# A nanobody against the KH domain of ERG

The target was the type-2 KH domain of the GTP-binding protein ERG from snapdragon, Antirrhinum majus. The site was a largely hydrophobic surface formed by helices, strands and an adjoining loop, with a few polar and acidic side chains.

Target sequence: VHQEIPYGIEHRLMGWKELRDGSLRIEQHFITPKMSQRKILVGKKGSKIGTIGIEANEELRSIFKRNVHLILMVKVK

Starting nanobody: QLQLQESGPGLVKPSETLSLTCTVSGGSGLHPFYAYGWIRQPPGKGLEWIGHIYLSGSTNYNPSLENRVTISVDTSKNQFSLKLSSVTAADTAVYYCARGLAFLPQRGLYGYRGQGTLVTVSS

Modelled complex:
């Protein structure tokens, strides 16, 4: 990870719901002070956030033993 | 593939400081979306959460240990560490480093955990 990335990033859990089919819908936002940090975290055409989303989703499925619909977003202050 | 590896002395004398390092390799390395933590299991007992750190440097510690615990992170080395001061025989345990998503409950809910390292506090 680029050394400037950890600086000042906030975490906000926007939603946590159990759906009718027993799956979980989770929406998590990360808020960066600068657009350059967002760009690095998201990656070209969302490639980096997509990779992290897959990894995070697998982790959540392992913990909760359910299907998980994970929405990760990076926003700028 | 993501790997977390504990390192440090396996034997610590009473009253001294237990010091461990976790090296994170593979996967995304250290990343702002995660918290990096330490848990331990004393012989014959369940897992006890020690604390965790975010890449920003922010920490949360188990209140029962907080006066003796320091967790730190070195992003340039992909490492985070534990220092537990003034140890006694009660601190003998298998110590695990761990990674969890930043929004999960911190106490024991980690998606990835190292192999663990036994630290014995003994004269």

Residues are numbered sequentially along each chain, without an antibody numbering scheme. All structures and binding outcomes were computed, and none was tested by experiment. Each design was made from the best design so far and compared with it, and mutations were carried forward only where stated.

## CDR3 and the aromatic residues of the binding loops

Changing Arg107 to Val in the binder's CDR3 weakened predicted binding. The arginine had no steady contact with the target, yet the mutant could not be placed reliably. The contacts did not explain this result.

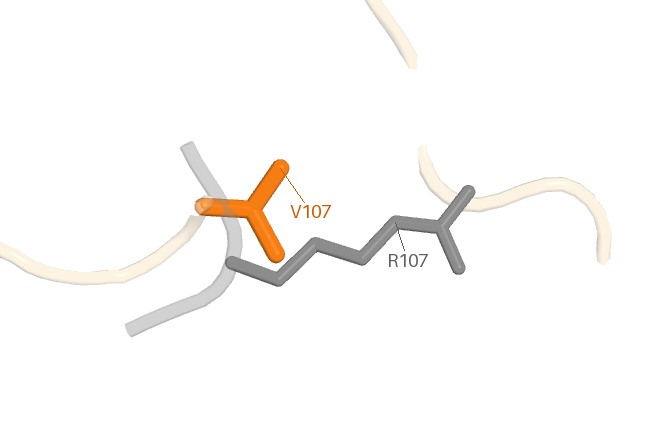
Binder Arg107 to Val, with the old side chain gray and the new one orange; target residues, blue in close-ups, were too distant to be drawn here. In every panel, a dashed line is a polar contact in that particular model; the text follows the consensus of the predictions, so the two can differ.

With Tyr112 to Lys, also in CDR3, predicted binding was essentially unchanged. Both side chains lay against target Glu59, and lysine formed no salt bridge despite its charge. Binder Arg99 gained a salt bridge to target Glu55 and binder Leu109 reached target Phe64, without a net benefit.

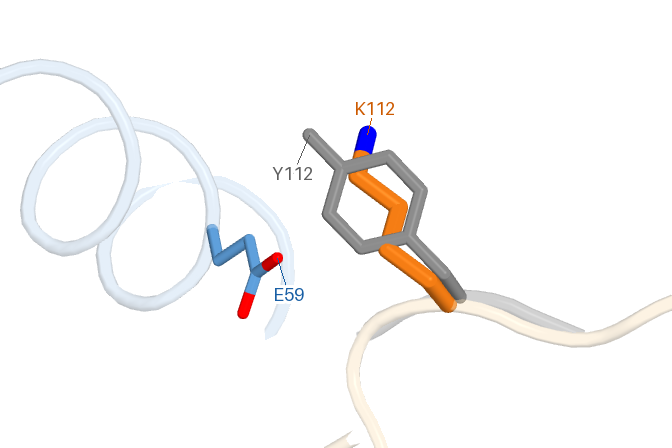
Binder Tyr112 to Lys beside target Glu59.

The next design combined Phe33 to Trp in CDR1 with Gly100 to Tyr and Gly111 to Asn in CDR3, and predicted binding was much weaker. No reliable complex emerged. Phe33 had sat among target Phe30, Leu41, Ile49, Ile52, Leu72 and Val74. Gly100 had grazed target Glu59, to which the Gly111 backbone hydrogen-bonded. Every mutation added bulk, so crowding was plausible, but none could be singled out.

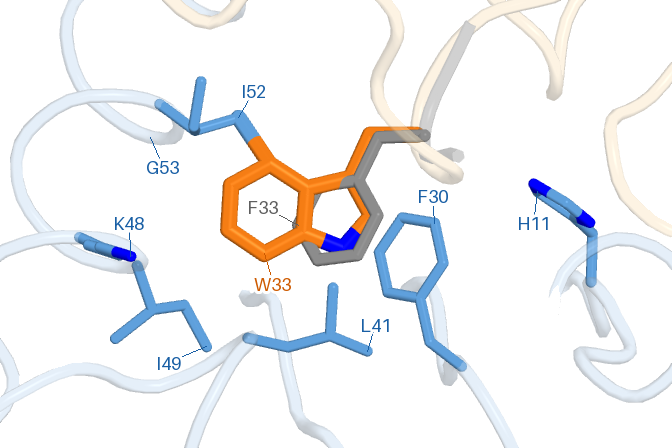
Binder Phe33 to Trp among target Phe30, Leu41, Ile49 and Ile52.

In CDR2, Tyr54 to Thr gave weaker predicted binding. The tyrosine had rested against target His11, whereas threonine made no lasting contact, and binder Ala102 lost its hold on that histidine too. Threonine was probably too short to replace the ring.

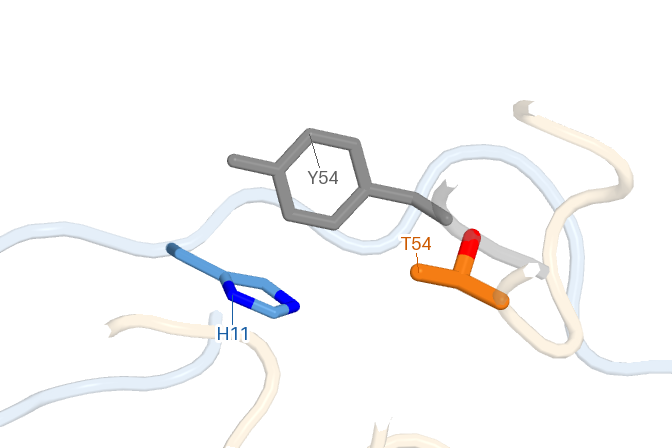
Binder Tyr54 to Thr near target His11.

Mutating Tyr112 to His strengthened predicted binding, and this became the best design so far. Histidine kept the packing against target Glu59 and added a hydrogen bond to it. The nanobody shifted: its Phe33 left target Leu72, and its Leu101 left target Glu59 and Leu60. Binder Arg99 and Leu109 gained the same contacts as in the lysine design, which suggested that the hydrogen bond or the altered pose made the difference.

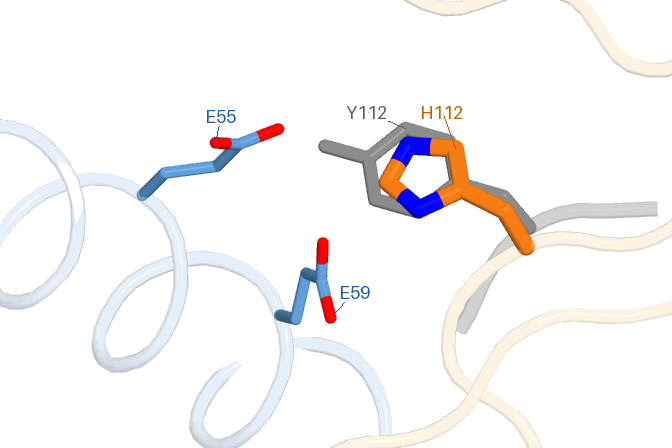
Binder Tyr112 to His with target Glu55 and Glu59.

Gly100 to Ala, Ala102 to Ser and Leu104 to Asn were made together in CDR3, and predicted binding grew stronger. All were carried forward. Position 100 had no steady contact before or after. Position 102 traded packing on target His11 for glancing contact with Leu13 and Gln28, and position 104 gave up target Leu60 and Phe64. Binder Pro32 gained target Pro6 and binder Leu109 gained target Trp16, while binder Phe103 lost target Leu13, Trp16 and Ile26. These mixed changes offered no clear explanation.

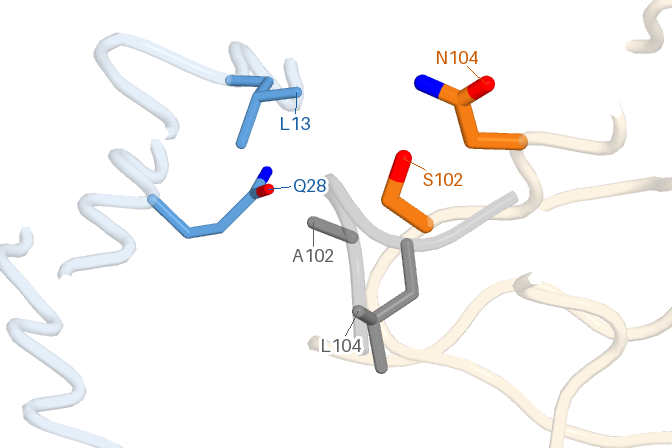
Binder Leu104 to Asn and Ala102 to Ser with target Leu13 and Gln28, the old binder laid onto the new pose.

## The rim of the interface

Ser28 to Asn in CDR1 left predicted binding weaker. Neither residue held a steady target contact in this comparison, so the cause was unclear.

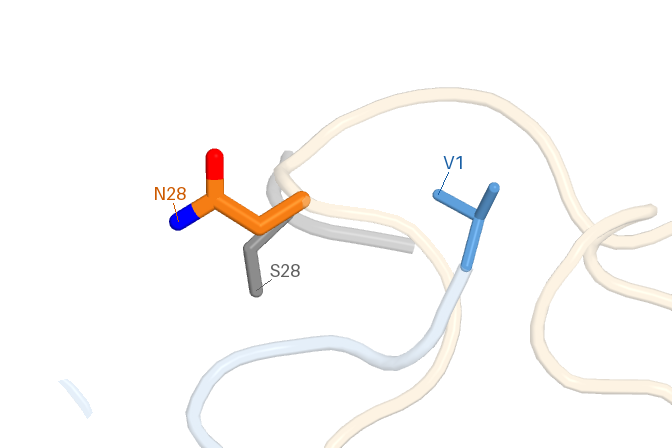
Binder Ser28 to Asn near target Val1.

After Ser56 to Val in CDR2, predicted binding was far weaker. Serine had only brushed the target loop from Pro6 to Ile9, while valine pressed against Pro6 and Gly8. Binder Pro32 lost target Pro6, and binder His112 lost both its hydrogen bond and its packing with target Glu59. The branched side chain may have gained local contact by unsettling the wider fit.

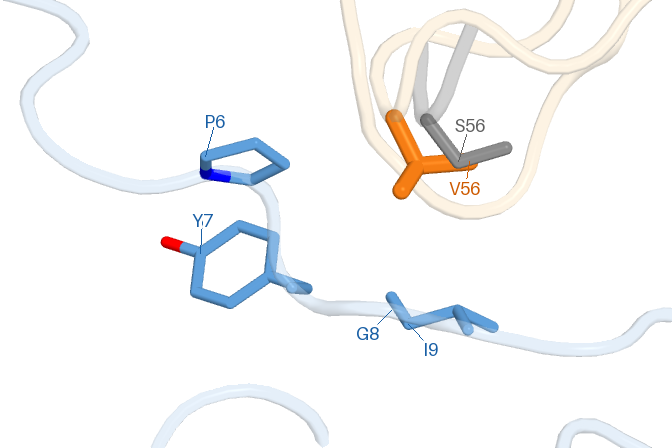
Binder Ser56 to Val beside target Pro6, Tyr7, Gly8 and Ile9.

Arg107 to Trp in CDR3 produced weaker predicted binding. By this stage the arginine lay against target Trp16, and tryptophan did the same, so the contacts did not account for the loss. Together with the valine result, this hinted that the position suited a flexible, charged side chain.

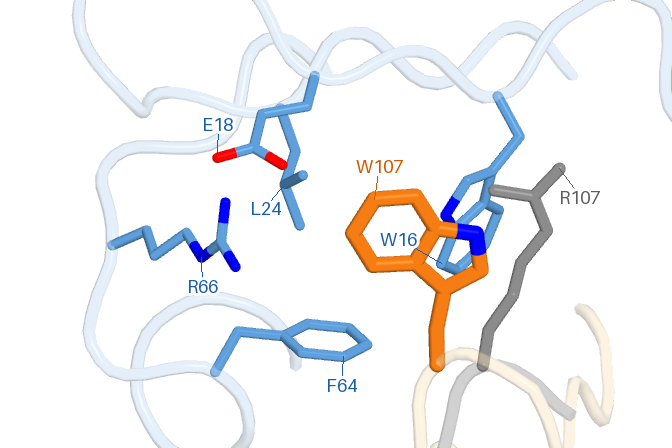
Binder Arg107 to Trp with target Trp16, Glu18, Leu24, Phe64 and Arg66.

## The CDR1 pocket and the neighboring target loop

Changing Phe33 to Ile made predicted binding much weaker. Isoleucine kept target Phe30 and Ile52 and made a backbone hydrogen bond to His11, but no longer reached Leu41, Ile49 or Val74. Binder His31 lost target Ile52 and binder His112 lost its hydrogen bond, although binder Leu101 gained target Leu72. The smaller, branched side chain probably filled the pocket poorly.

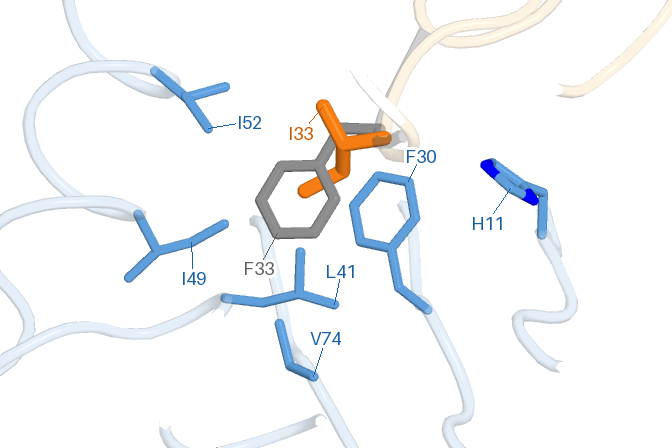
Binder Phe33 to Ile among target His11, Phe30, Leu41, Ile49, Ile52 and Val74.

A design with Leu55 to Ile and Asn60 to Asp in CDR2, plus Pro105 to Val in CDR3, showed stronger predicted binding and became the best design so far. Ile55 settled against target Pro6, which leucine had only skimmed. Positions 60 and 105 had no steady contacts in either form. The pose shifted, bringing binder Phe33, Leu101 and Ser102 against target Leu72, Leu60 and His11, respectively. Leu101 left target Ala56 and Leu70, and binder Arg107 left target Trp16. Closer packing on the proline may have helped, but no mutation was tested alone.

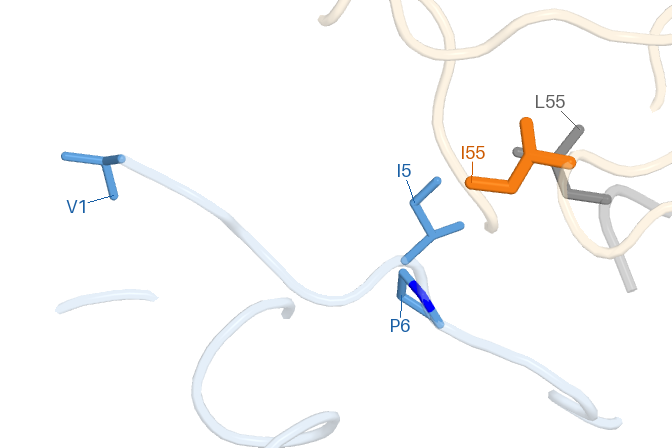
Binder Leu55 to Ile near target Val1, Ile5 and Pro6.

## The hydrophobic surface between strands and helices

Combining Phe103 to Leu, Leu109 to Glu and His112 to Tyr in CDR3 greatly weakened predicted binding. The nanobody had no dependable placement. Previously, Phe103 had covered target Leu13, Trp16, Ile26, Gln28 and Leu60, Leu109 had lain against target Ile63 and Phe64, and His112 had hydrogen-bonded to target Glu59. Removing the phenyl ring, putting a charge on a hydrophobic patch and reversing the histidine mutation could each have contributed.

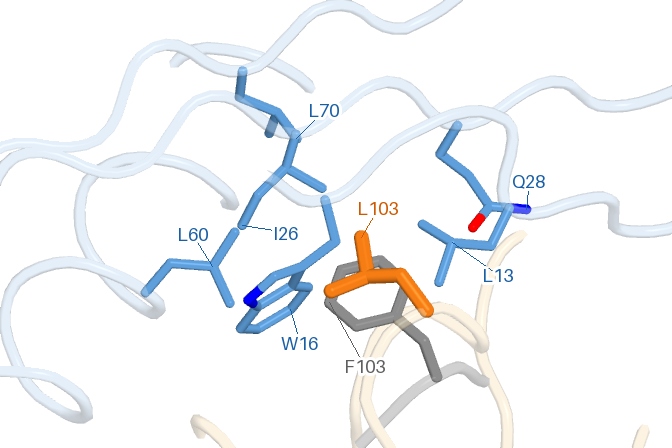
Binder Phe103 to Leu among target Leu13, Trp16, Ile26, Gln28, Leu60 and Leu70.

When Phe103 to Leu and His112 to Tyr were joined by Leu109 to Tyr, predicted binding was again far weaker. Tyr109 preserved the contacts with target Ile63 and Phe64, but Leu103 kept only target Trp16 and Gln28, and Tyr112 hardly reached target Glu59. Binder Tyr34 lost target Ile52 and binder Arg99 lost target Glu55, and new contacts with target Ala56 and Trp16 did not compensate. Avoiding a charge at binder position 109 was therefore not enough to rescue the combination.

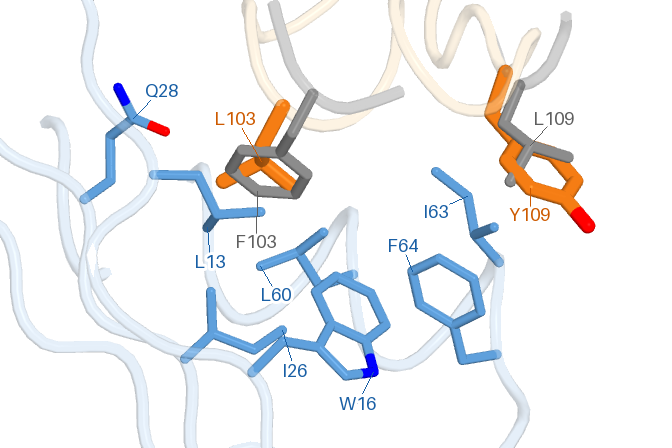
Binder Phe103 to Leu and Leu109 to Tyr with target Trp16, Gln28, Leu60, Ile63 and Phe64.

Back in CDR1, Phe33 to Tyr weakened predicted binding. The ring retained its pocket contacts except target Leu72, and the side chain hydrogen-bonded to the backbone of target Leu41. Binder Ser102 gained a hydrogen bond to target Gln28, while binder Arg99 lost its salt bridge to target Glu55. Burying a hydroxyl in this hydrophobic pocket may have cost more than the new bonds repaid.

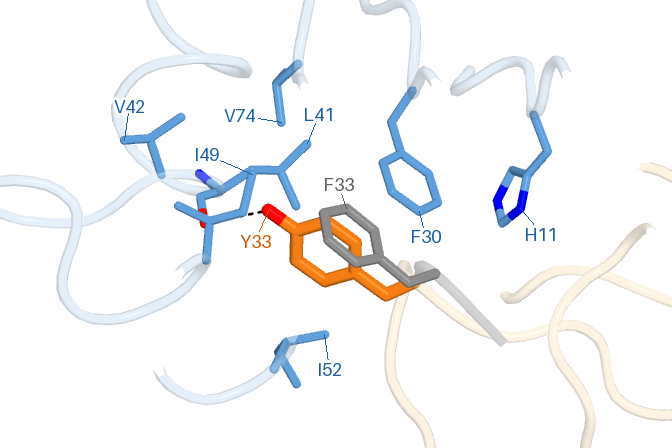
Binder Phe33 to Tyr among target Phe30, Leu41, Ile49, Ile52 and Val74.

## CDR3 along the acidic helix

With Asn104 to Gly, Leu109 to Val and Gly111 to Asn, predicted binding became weaker. Position 104 lost its faint contact with the target helix, Val109 kept target Ile63 and Phe64, and Asn111 packed against and hydrogen-bonded to target Glu59, which glycine had merely grazed. Other contacts formed with target Gln28, Leu70 and Trp16, but binder Pro32, Phe33 and Leu101 lost target Pro6, Leu72 and Leu60, respectively. That lost packing may have outweighed the gains, though the mutations' effects could not be separated.

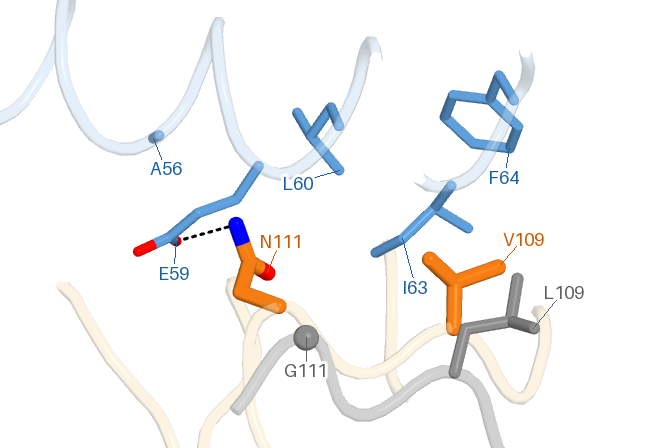
Binder Leu109 to Val and Gly111 to Asn along target Ala56, Glu59, Leu60, Ile63 and Phe64.

The single mutation Arg99 to Asn made predicted binding far weaker. Arginine had formed salt bridges with target Glu55 and Glu59, and without it no convincing complex was found. A short, neutral amide presumably lacked the reach and charge to engage these carboxylates.

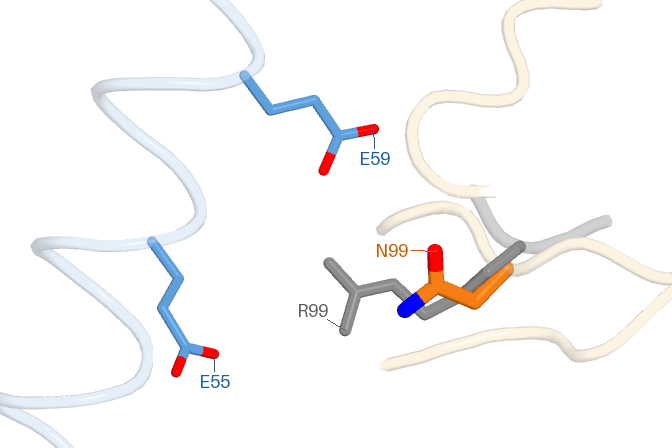
Binder Arg99 to Asn with target Glu55 and Glu59.

Leu101 to Ala, Phe103 to Thr and Gly111 to Arg together gave much weaker predicted binding, and the pose was uncertain. Leu101 had touched target Leu60, Phe103 had spanned from that residue to the strands, and Gly111 had lain lightly by target Glu59 and Ile63. Lost hydrophobic bulk and crowding by arginine were both possible causes.

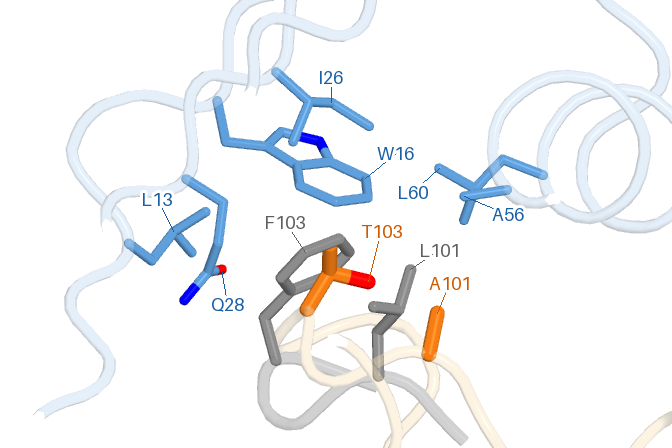
Binder Phe103 to Thr and Leu101 to Ala with target Leu13, Trp16, Ile26, Gln28, Ala56 and Leu60.

Leu101 to Val, made alone, sharply weakened predicted binding. Leucine had rested on target Leu60, whereas valine only brushed Ala56, Glu59 and Leu60. Binder Pro32 also lost target Pro6, and binder Phe33 lost target Val74. Hydrophobicity was apparently insufficient without leucine's length and shape.

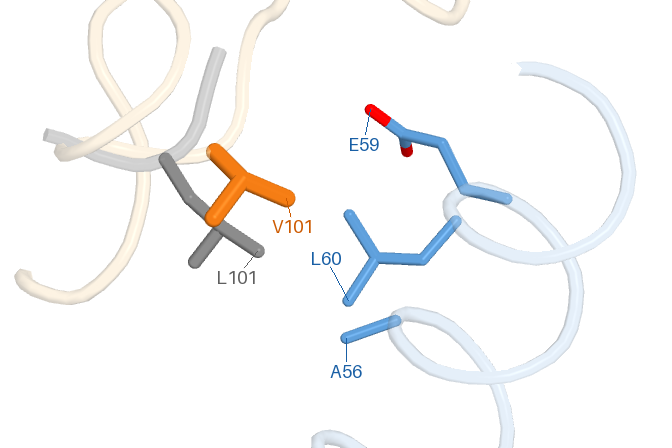
Binder Leu101 to Val beside target Ala56, Glu59 and Leu60.

## The whole interface

The best design overall carried Leu55 to Ile, Asn60 to Asp, Gly100 to Ala, Ala102 to Ser, Leu104 to Asn, Pro105 to Val and Tyr112 to His. Its predicted binding was far stronger than that of the starting nanobody, and its interface was modelled with confidence.

Final nanobody: QLQLQESGPGLVKPSETLSLTCTVSGGSGLHPFYAYGWIRQPPGKGLEWIGHIYISGSTDYNPSLENRVTISVDTSKNQFSLKLSSVTAADTAVYYCARALSFNVQRGLYGHRGQGTLVTVSS

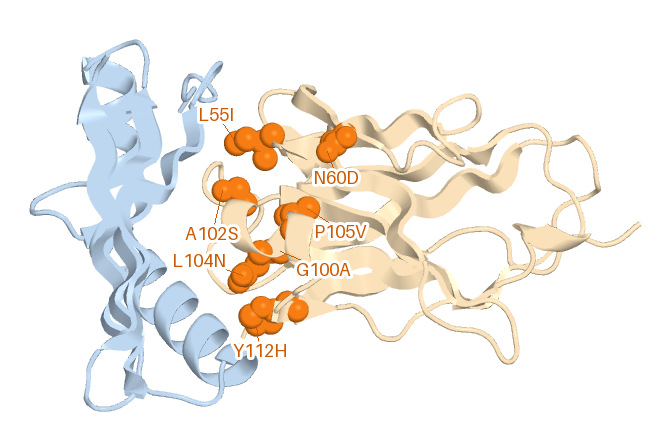
The final complex, with the target pale blue, the binder pale orange and the side chains that differ from the start as orange spheres.

The predictions favored closely fitting hydrophobic side chains on the binder. These were phenylalanine at 33 for the pocket around target Phe30 and Leu41, leucine at 101 for target Leu60, and tyrosine at 54 for target His11. Phenylalanine at 103 between the strands and helix, leucine at 109 on target Ile63 and Phe64, and isoleucine at 55 on target Pro6 completed the pattern, though these were tested only in combinations. On the acidic helix, the predictions favored binder Arg99 bridging target Glu55 and Glu59, with binder His112 hydrogen-bonding to the latter.

They disfavored shortening binder residues 33, 54, 99 or 101, adding a hydroxyl at 33, placing asparagine at 28, and putting the tested hydrophobic residues at rim positions 56 and 107. An added local contact often came with weaker predicted binding when established contacts elsewhere were lost.